# Fitting an antibody Fv to a GNAT family acetyltransferase

The surface in question, on a GNAT family acetyltransferase, lies where a long helix runs beside a β-strand. The helix presents amide, charged and hydrophobic side chains, and the strand adds backbone groups capable of hydrogen bonding.

Target sequence: MLNKDTFVPMAFFKKEAYTGSMKGMRYRVKKEEEKFSAVVYPEPYCYEATPEEKKIRAAFPFTEEGRIQVLNWINQQYEENQRVWEKTART

Starting antibody Fv: VH: EVQLQQSGAELVRPGASVKLSCTTSGFSSTIYNVHWVKQRPEQGLEWIGRLNIYYDFEKYDPKFQGKATITVDTSSNTAYLHLSSLTSEDTAVYYCDGIDNPAFKIYWGPGTSVTVSS VL: DIVMTQSPSSLTVTTGEKVTMTCKSSQSLLSEYNLLDRLTWYQQKPGQSPKLLIYWASTRQSGVPDRFTGSGSGTDFTLSISGVQAEDLAVYYCQNSLGGYITFGAGTKLELK

Predicted complex (target, then binder):
């Protein structure tokens, strides 16, 4: 689970996309224009190889509040669809 | 502007089935979770269930198992509620709701009235 | 199943007064995944569909007036309306969404003198 105290700062997103996973759920967060573009998708494939119909997307303002909203949104996606993610998790 | 449009009022006989629709427009992304809620006359809200369209993963309140089925047509952004074996207990207004990201806003349709009478 | 209990069932007040209503859940609504309570408040005016007021117990939806305040955590939640206006005549529902399962409270009806 993502923690606000260890989540990457705003400056990171000006340079790079941030990626990670939690028990079968992968996530990718990127600055696009003045927004965070966030996506969650199931294992086992990378972002580019995962079919679009398996990606859940959201956008948030590129602000400190938006950074916290992205984090909270990613964690909530795990909670709401936990059985989906656990089916794709490696043992 | 974000809108949910619901199909028109239904007058049906006991034992029949009905299919209600909910079409979304103006959302910044495709609705991926559509919830259906029942409200009997002068009563509170009852959650029926939801369908996650990306993973075909559904959840229903146990009271509606076998009564209700939720489906989605992503090409038309339309969700459906199928109600079977109708009785007078099914007379209610049925709402759909959906979430629009990025604002994390929940939007409700205007409701569809279903009246079951002989 | 998580049971949601709202009180009081109805309130009668005059415009300008402060109103407080409560919602109690049979289990904690605090999510371990982001430490936000899965508690939502809706307003339903007569003849209308529900409208979102507050999510995550205390986060006001955009466009909702500042007079609406959500507070509480765990099992005990409160919706307050400071300076009630005539347009606030409605039934107010709380909703649990923990784990993606939904339950509603029975509602609190706000009436104006």
């Amino acid at each position: 689970m993502l923690n606000k105290d260890t989540f990457v700062p705003m400056a990171f997103f000006k340079k790079e996309a941030y990626t990670g996973s939690m028990k079968g759920m992968r996530y990718r967060v990127k600055k696009e224009e003045e927004k965070f573009s966030a996506v969650v998708y199931p294992e086992p494939y990378c972002y580019e190889a995962t079919p679009e119909e398996k990606k859940i997307r959201a956008a948030f303002p590129f602000t400190e509040e938006g950074r916290i909203q992205v984090l909270n949104w990613i964690n909530q996606q795990y909670e709401e669809n936990q059985r989906v993610w656990e089916k794709t998790a490696r043992t | 502007e974000v809108q949910l449009q619901q199909s028109g009022a239904e007058l049906v006989r006991p034992g029949a089935s009905v299919k209600l629709s909910c079409t979304t427009s103006g959302f910044s992304s495709t609705i991926y979770n559509v919830h259906w809620v029942k409200q009997r006359p002068e009563q509170g809200l009852e959650w029926i269930g939801r369908l996650n369209i990306y993973y075909d993963f559904e959840k229903y309140d146990p009271k509606f198992q076998g009564k209700a089925t939720i489906t989605v047509d992503t090409s038309s952004n339309t969700a459906y509620l199928h109600l079977s074996s109708l009785t007078s207990e099914d007379t209610a207004v049925y709402y759909c709701d959906g979430i629009d990201n990025p604002a994390f806003k929940i939007y409700w349709g205007p409701g569809t009235s279903v009246t079951v009478s002989s | 199943d998580i049971v949601m209990t709202q009180s009081p069932s109805s309130l009668t007040v005059t415009t300008g007064e402060k109103v407080t209503m409560t919602c109690k859940s049979s289990q904690s609504l605090l999510s371990e995944y982001n430490l936000l309570d899965r508690l939502t408040w809706y307003q339903q005016k007569p003849g209308q569909s529900p409208k979102l007021l507050i999510y995550w117990a205390s986060t006001r939806q955009s466009g909702v007036p500042d007079r609406f305040t959500g507070s509480g955590s765990g099992t005990d939640f409160t919706l307050s309306i400071s300076g009630v206006q005539a347009e606030d005549l409605a039934v107010y529902y709380c909703q649990n969404s923990l784990g993606g399962y939904i339950t509603f409270g029975a509602g609190t009806k706000l009436e104006l003198k």

Numbering is sequential along each chain and follows no antibody scheme. Binder residues are marked VH or VL, and all others belong to the target. Every structure and every shift in binding described here comes from computation, with nothing measured. Each trial edits the working design, the best so far. At the outset this is the starting Fv, whose position on the target is uncertain.

## 1. VH Y32T and VL Y33H

A tyrosine in CDR-H1 becomes threonine, and one in CDR-L1 becomes histidine. Neither tyrosine has contacts that can yet be assigned.

The predicted effect on binding is a loss, and the starting design stays. The variant also lacks a reliable placement, so no contact explains the result.

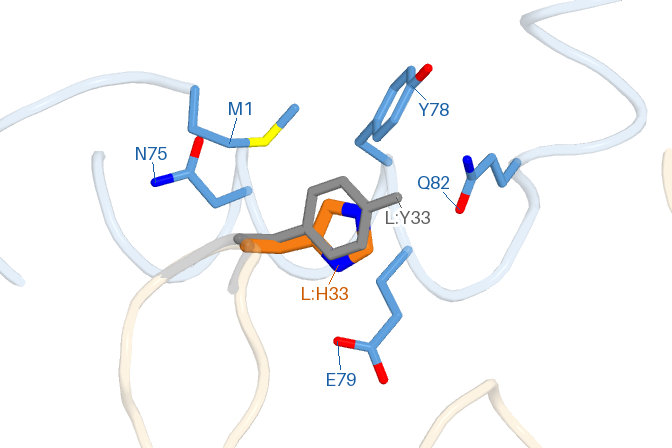
VL Y33H is shown with target M1, N75, Y78, E79 and Q82, with the old side chain in gray, the new one in orange and target residues in blue. Only one of the repeated predictions is pictured each time, with dashes for its possible hydrogen bonds; the text goes by what most predictions agree on, which may be fewer bonds.

## 2. VH Y32H and VH P102I

Histidine replaces the CDR-H1 tyrosine, and isoleucine replaces a proline in CDR-H3. The partners of both old residues are unknown.

Versus the working design, the variant is predicted to bind about equally well, and it is not kept. Its position remains unresolved, and two neutral edits cannot be told from two that cancel.

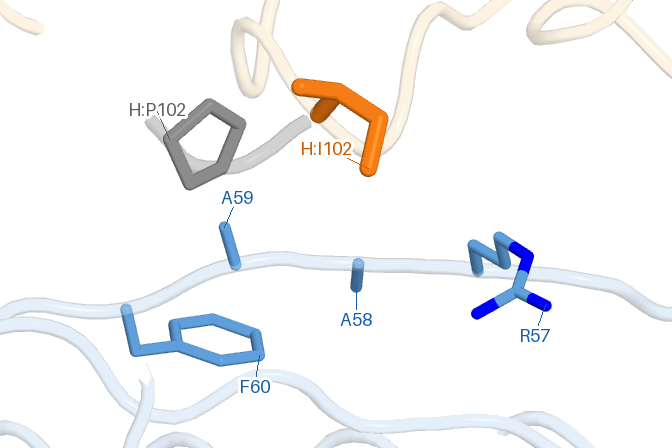
VH P102I is shown with target R57, A58, A59 and F60.

## 3. VH Y54R and VH P102A

A CDR-H2 tyrosine becomes arginine, and the CDR-H3 proline becomes alanine. Again, neither old residue has defined contacts.

There is reason to expect stronger binding, and both edits enter the working design. The Fv now has a definite placement. VH R54 lies against target E53 and I56 and hydrogen bonds to the backbone of K55, while VH A102 makes no lasting contact. Arginine plausibly suits the nearby glutamate, but removing proline may also let CDR-H3 relax, so neither edit can be credited alone.

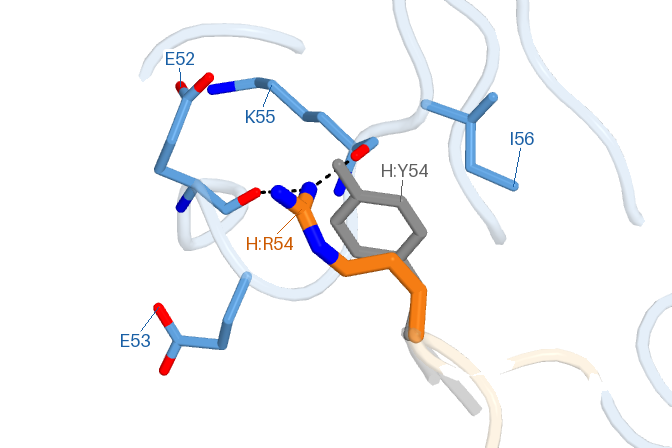
VH Y54R is shown with target E52, E53, K55 and I56.

## 4. VL G99Y

Tyrosine replaces a CDR-L3 glycine that only grazes target E79 and E80.

The modelled interaction benefits, and the edit is carried forward. VL Y99 rests against target E79. In the neighbouring loop, the backbone of VL Y33 gains a hydrogen bond to target N75, and VL L35 reaches target K4 and L71. VH F104 loses contact with target W73, and VL S31 loses its hydrogen bond to target E79. The ring probably fills space beside the helix and helps seat CDR-L1.

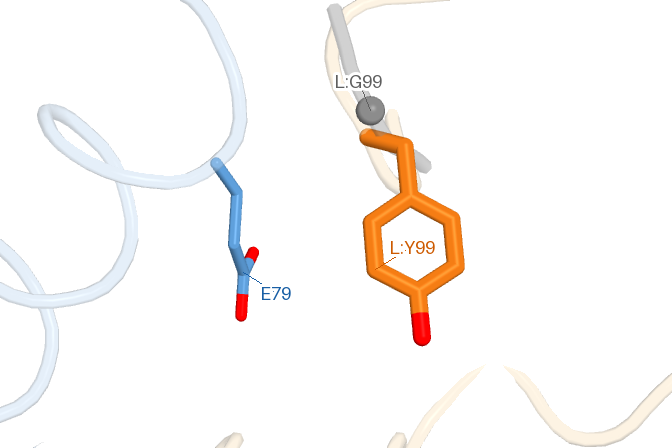
VL G99Y is shown with target E79.

## 5. VH Y32W and VL Y99F

Tryptophan replaces VH Y32, which lies against target I56 and R57 and hydrogen bonds to the R57 backbone. VL Y99, resting on target E79, loses its hydroxyl.

The predicted direction for binding is steeply downward, and both edits are dropped. The variant can no longer be placed with confidence. A bulky indole may be unable to reproduce the tyrosine's bond to the strand, although the edit in VL could also contribute.

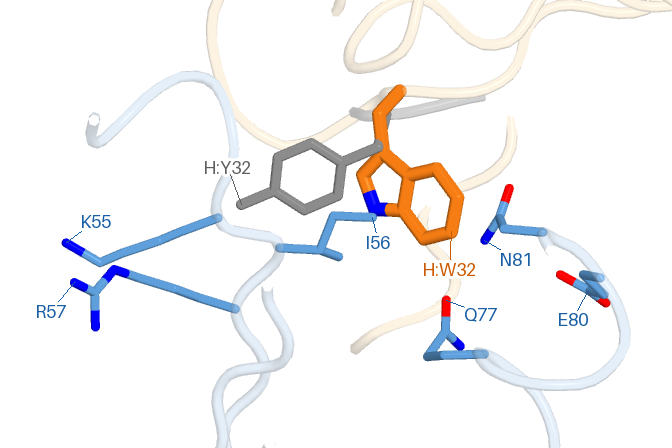
VH Y32W is shown with target K55, I56, R57, Q77, E80 and N81.

## 6. VH Y55A and VL Y33F

VH Y55, in CDR-H2, nestles among target K54, I56, V84 and W85 and hydrogen bonds to the K54 backbone. VL Y33 touches target M1 and bonds through its own backbone to N75. They become alanine and phenylalanine, respectively.

Grafting these edits onto the working design greatly loosens its predicted grip, and neither is kept. VH A55 merely brushes target V84, and the hydrogen bonds from VH Y32 to target R57 and from VH N101 to target W73 disappear. VL F33 keeps the old contacts and also lies against target N75, Y78 and E79. Emptying the hydrophobic patch around VH Y55 is therefore the likelier cause, though it is not isolated.

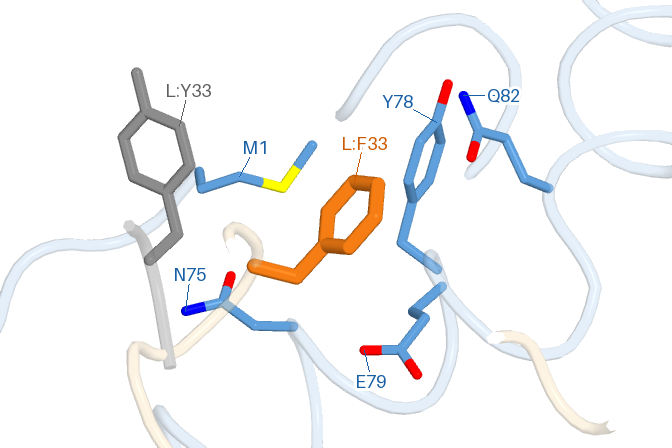
VL Y33F is shown with target M1, N75, Y78, E79 and Q82.

## 7. VL L36F

Phenylalanine replaces a CDR-L1 leucine that contacts target I68 and N72 and hydrogen bonds through its backbone to N72.

The computed verdict on binding is essentially no change, so leucine stays. VL F36 covers the same residues, but the backbone bonds from VL positions 35 and 36 to target N72 are absent. The site seems to accommodate a ring without profiting from it.

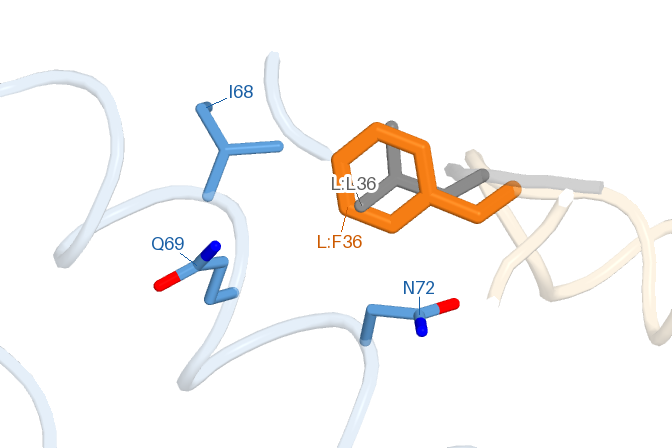
VL L36F is shown with target I68, Q69 and N72.

## 8. VH Y32M and VL L35S

Methionine replaces VH Y32, the partner of target I56 and R57. Serine replaces VL L35, which touches target K4, L71 and N72 and bonds through its backbone to N72.

Versus the working design, this variant is predicted to be a far weaker binder, and it is set aside. No dependable arrangement of the complex emerges. Methionine cannot donate the tyrosine's hydrogen bond, and serine offers little nonpolar surface, so both chains may lose a foothold.

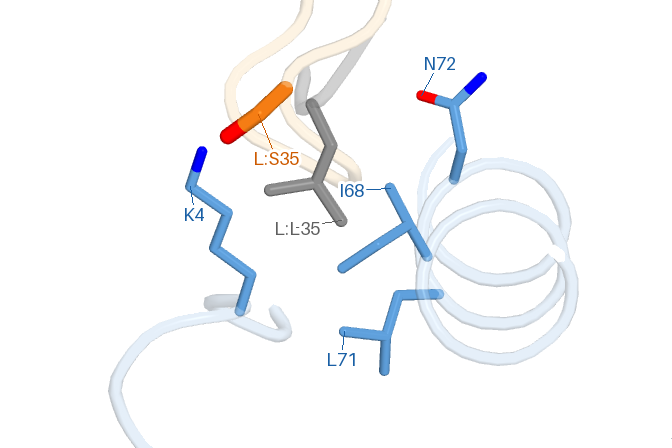
VL L35S is shown with target K4, I68, L71 and N72, with the variant laid onto the earlier design's pose.

## 9. VL G100Y

Tyrosine replaces the remaining glycine of CDR-L3, which makes only glancing contact with target E80.

There is reason to expect much weaker binding, and glycine is retained. VL Y100 does lie against target E80, and VH Y55 gains contact with target N81. However, VH F57 leaves that asparagine, and VL L35 leaves target K4 and L71. Glycine may permit a loop shape or close approach that a large side chain disturbs. The same substitution can thus act in opposite ways at adjacent positions.

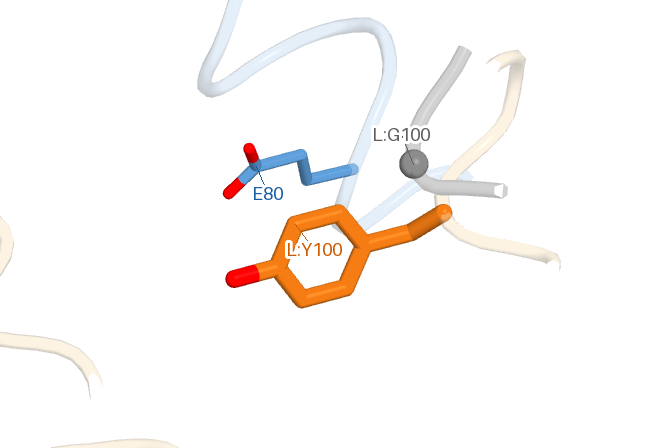
VL G100Y is shown with target E80.

## 10. VL N34D and VL L35M

Aspartate replaces VL N34, which skims target N72 and E79. Methionine replaces VL L35, seated against target K4, L71 and N72.

The modelled interaction suffers, and the pair is discarded. VL D34 meets target N75, but VL M35 finds no stable partner, and VL R38 loses its hydrogen bond to target N72. Flexible methionine may fit less well than branched leucine, and a new negative charge near target E79 may add to the cost.

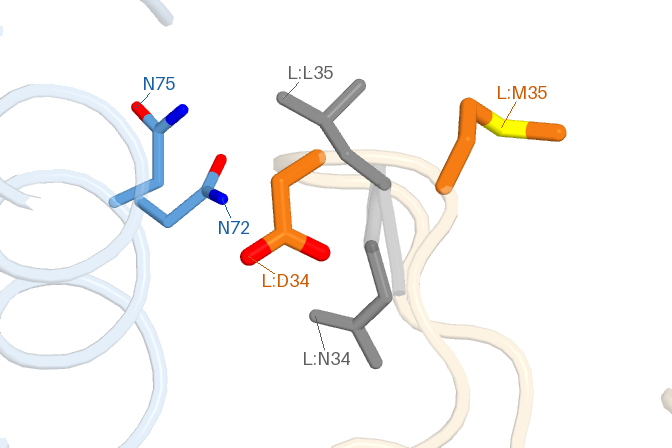
VL L35M and VL N34D are shown with target N72 and N75, with the old binder laid onto the new pose.

## 11. VH R50F and VH N101T

VH R50, in CDR-H2, hydrogen bonds to target N81 and the backbone of E80. VH N101, in CDR-H3, touches target A58 and hydrogen bonds to W73. They become phenylalanine and threonine, respectively.

Predicted binding moves downward, and the working design stands. The Fv shifts on the target, leaving VH F50 without a persistent contact and VH T101 just brushing target W73, Q77 and E80. VH F104 also parts from target F60. A phenyl ring cannot replace arginine's hydrogen bonds, which may explain the shift, but either edit could be responsible.

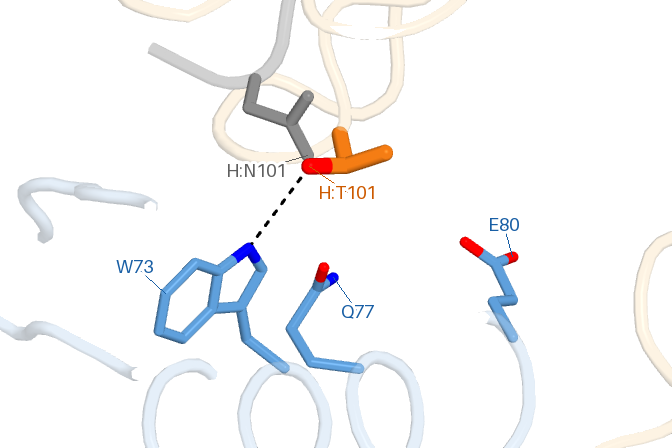
VH N101T is shown with target W73, Q77 and E80, with the old binder laid onto the new pose.

## 12. VL L35F

The leucine that meets target K4, L71 and N72 is now edited alone, to phenylalanine.

Grafting this edit onto the working design loosens its computed grip, so leucine remains. VL F35 holds no steady contact, VL R38 loses its bond to target N72, and VL W56 separates from target Q69. Together with the serine and methionine variants, this suggests that leucine's shape matters as well as its hydrophobicity.

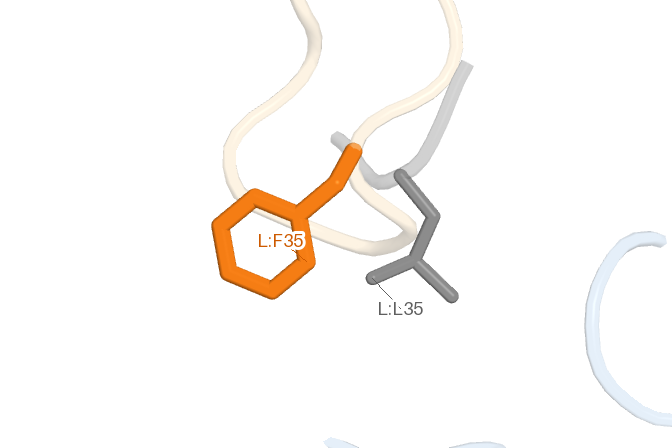
VL L35F is shown with the old binder laid onto the new pose and no target residue near enough to draw.

## 13. VH Y55H and VL Y99P

Histidine replaces VH Y55 amid target K54, I56, V84 and W85. Proline replaces VL Y99 beside target E79.

The prediction for binding is a large loss, and neither edit is adopted. VH H55 keeps the bond to the target K54 backbone and touches I56 and W85, but no longer lies against K54 or V84. VL P99 contacts target E79 and E80, while hydrogen bonds to target R57, W73 and N75 vanish elsewhere. The smaller, more polar histidine may underfill its patch, and proline may distort CDR-L3.

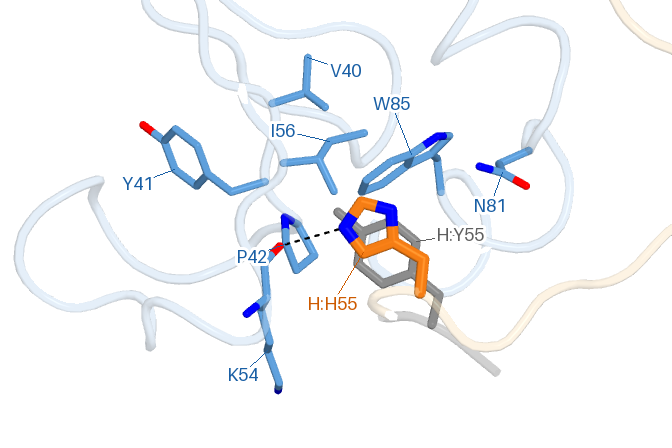
VH Y55H is shown with target V40, Y41, P42, K54, I56, N81 and W85.

## 14. VH N33Y

Tyrosine replaces a CDR-H1 asparagine that has no consistent contact with the target.

Versus the working design, the variant is predicted to be the stronger binder, and the edit is kept. VH Y33 hydrogen bonds to target Q77 and N81, although VL L35 loses contact with target K4. The longer side chain apparently spans a gap that asparagine cannot, bringing a hydroxyl to the amides of the helix.

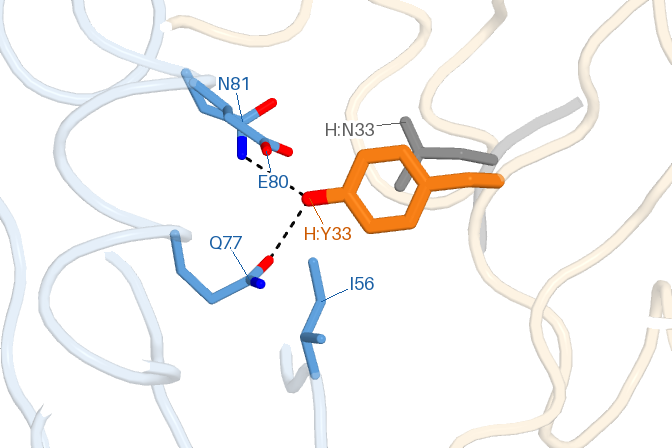
VH N33Y is shown with target I56, Q77, E80 and N81.

## 15. VH F57L and VH N101Y

Leucine replaces VH F57, a CDR-H2 residue lying against target N81, R83 and V84. Tyrosine replaces VH N101, which at this stage touches target A58.

There is reason to expect stronger binding, and both edits are kept. VH Y101 rests on target A58 and W73, and its backbone hydrogen bonds to that of A59. VH L57 retains target N81 and R83 but gives up V84. VH R50 gains close contact with target E80 and loses its bond to N81. Firmer engagement of the strand is a plausible cause, though the two edits are not tested separately.

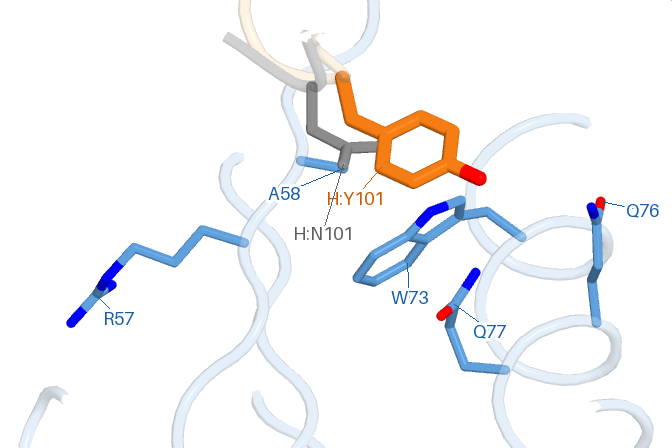
VH N101Y is shown with target R57, A58, W73, Q76 and Q77.

## What the target asks of a binder

The best design carries VH N33Y, VH Y54R, VH F57L, VH N101Y, VH P102A and VL G99Y. It is predicted to bind far better than the starting Fv, through a confidently modelled interface.

Final sequence: VH: EVQLQQSGAELVRPGASVKLSCTTSGFSSTIYYVHWVKQRPEQGLEWIGRLNIRYDLEKYDPKFQGKATITVDTSSNTAYLHLSSLTSEDTAVYYCDGIDYAAFKIYWGPGTSVTVSS VL: DIVMTQSPSSLTVTTGEKVTMTCKSSQSLLSEYNLLDRLTWYQQKPGQSPKLLIYWASTRQSGVPDRFTGSGSGTDFTLSISGVQAEDLAVYYCQNSLYGYITFGAGTKLELK

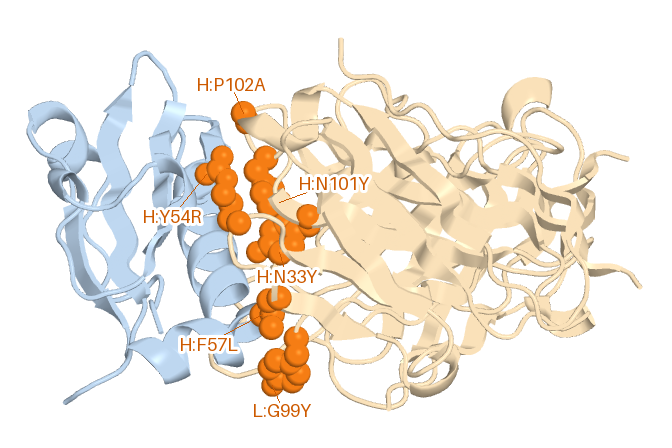
The final complex is shown with the target in pale blue, the binder in pale orange and side chains that differ from the start as orange spheres.

Along the strand and the residues just before it, the predictions favor side chains that combine close packing with hydrogen bonds to the target backbone. VH Y32, VH R54, VH Y55 and VH Y101 fill this role, with VH Y55 also covering the hydrophobic patch of target P42, I56, V84 and W85. The evidence for each comes from paired edits.

Along the helix, they favor long polar side chains: VH Y33 for target Q77 and N81, and VH R50 and VL R38 for salt bridges to target E80 and E79, respectively. Tyrosine at VL 99 covers target E79, while VL W56 links target F60 to the helix. Near target I68, L71 and N72, leucine is preferred at VL 35, whereas VL 36 accepts leucine or phenylalanine.

The predictions argue against a bulky ring at VL 35 or VL 100 and, less directly, against replacing VH Y32 or VH R50 or shrinking VH Y55. They favor added bulk where it reaches the target while leaving the neighbouring loops seated.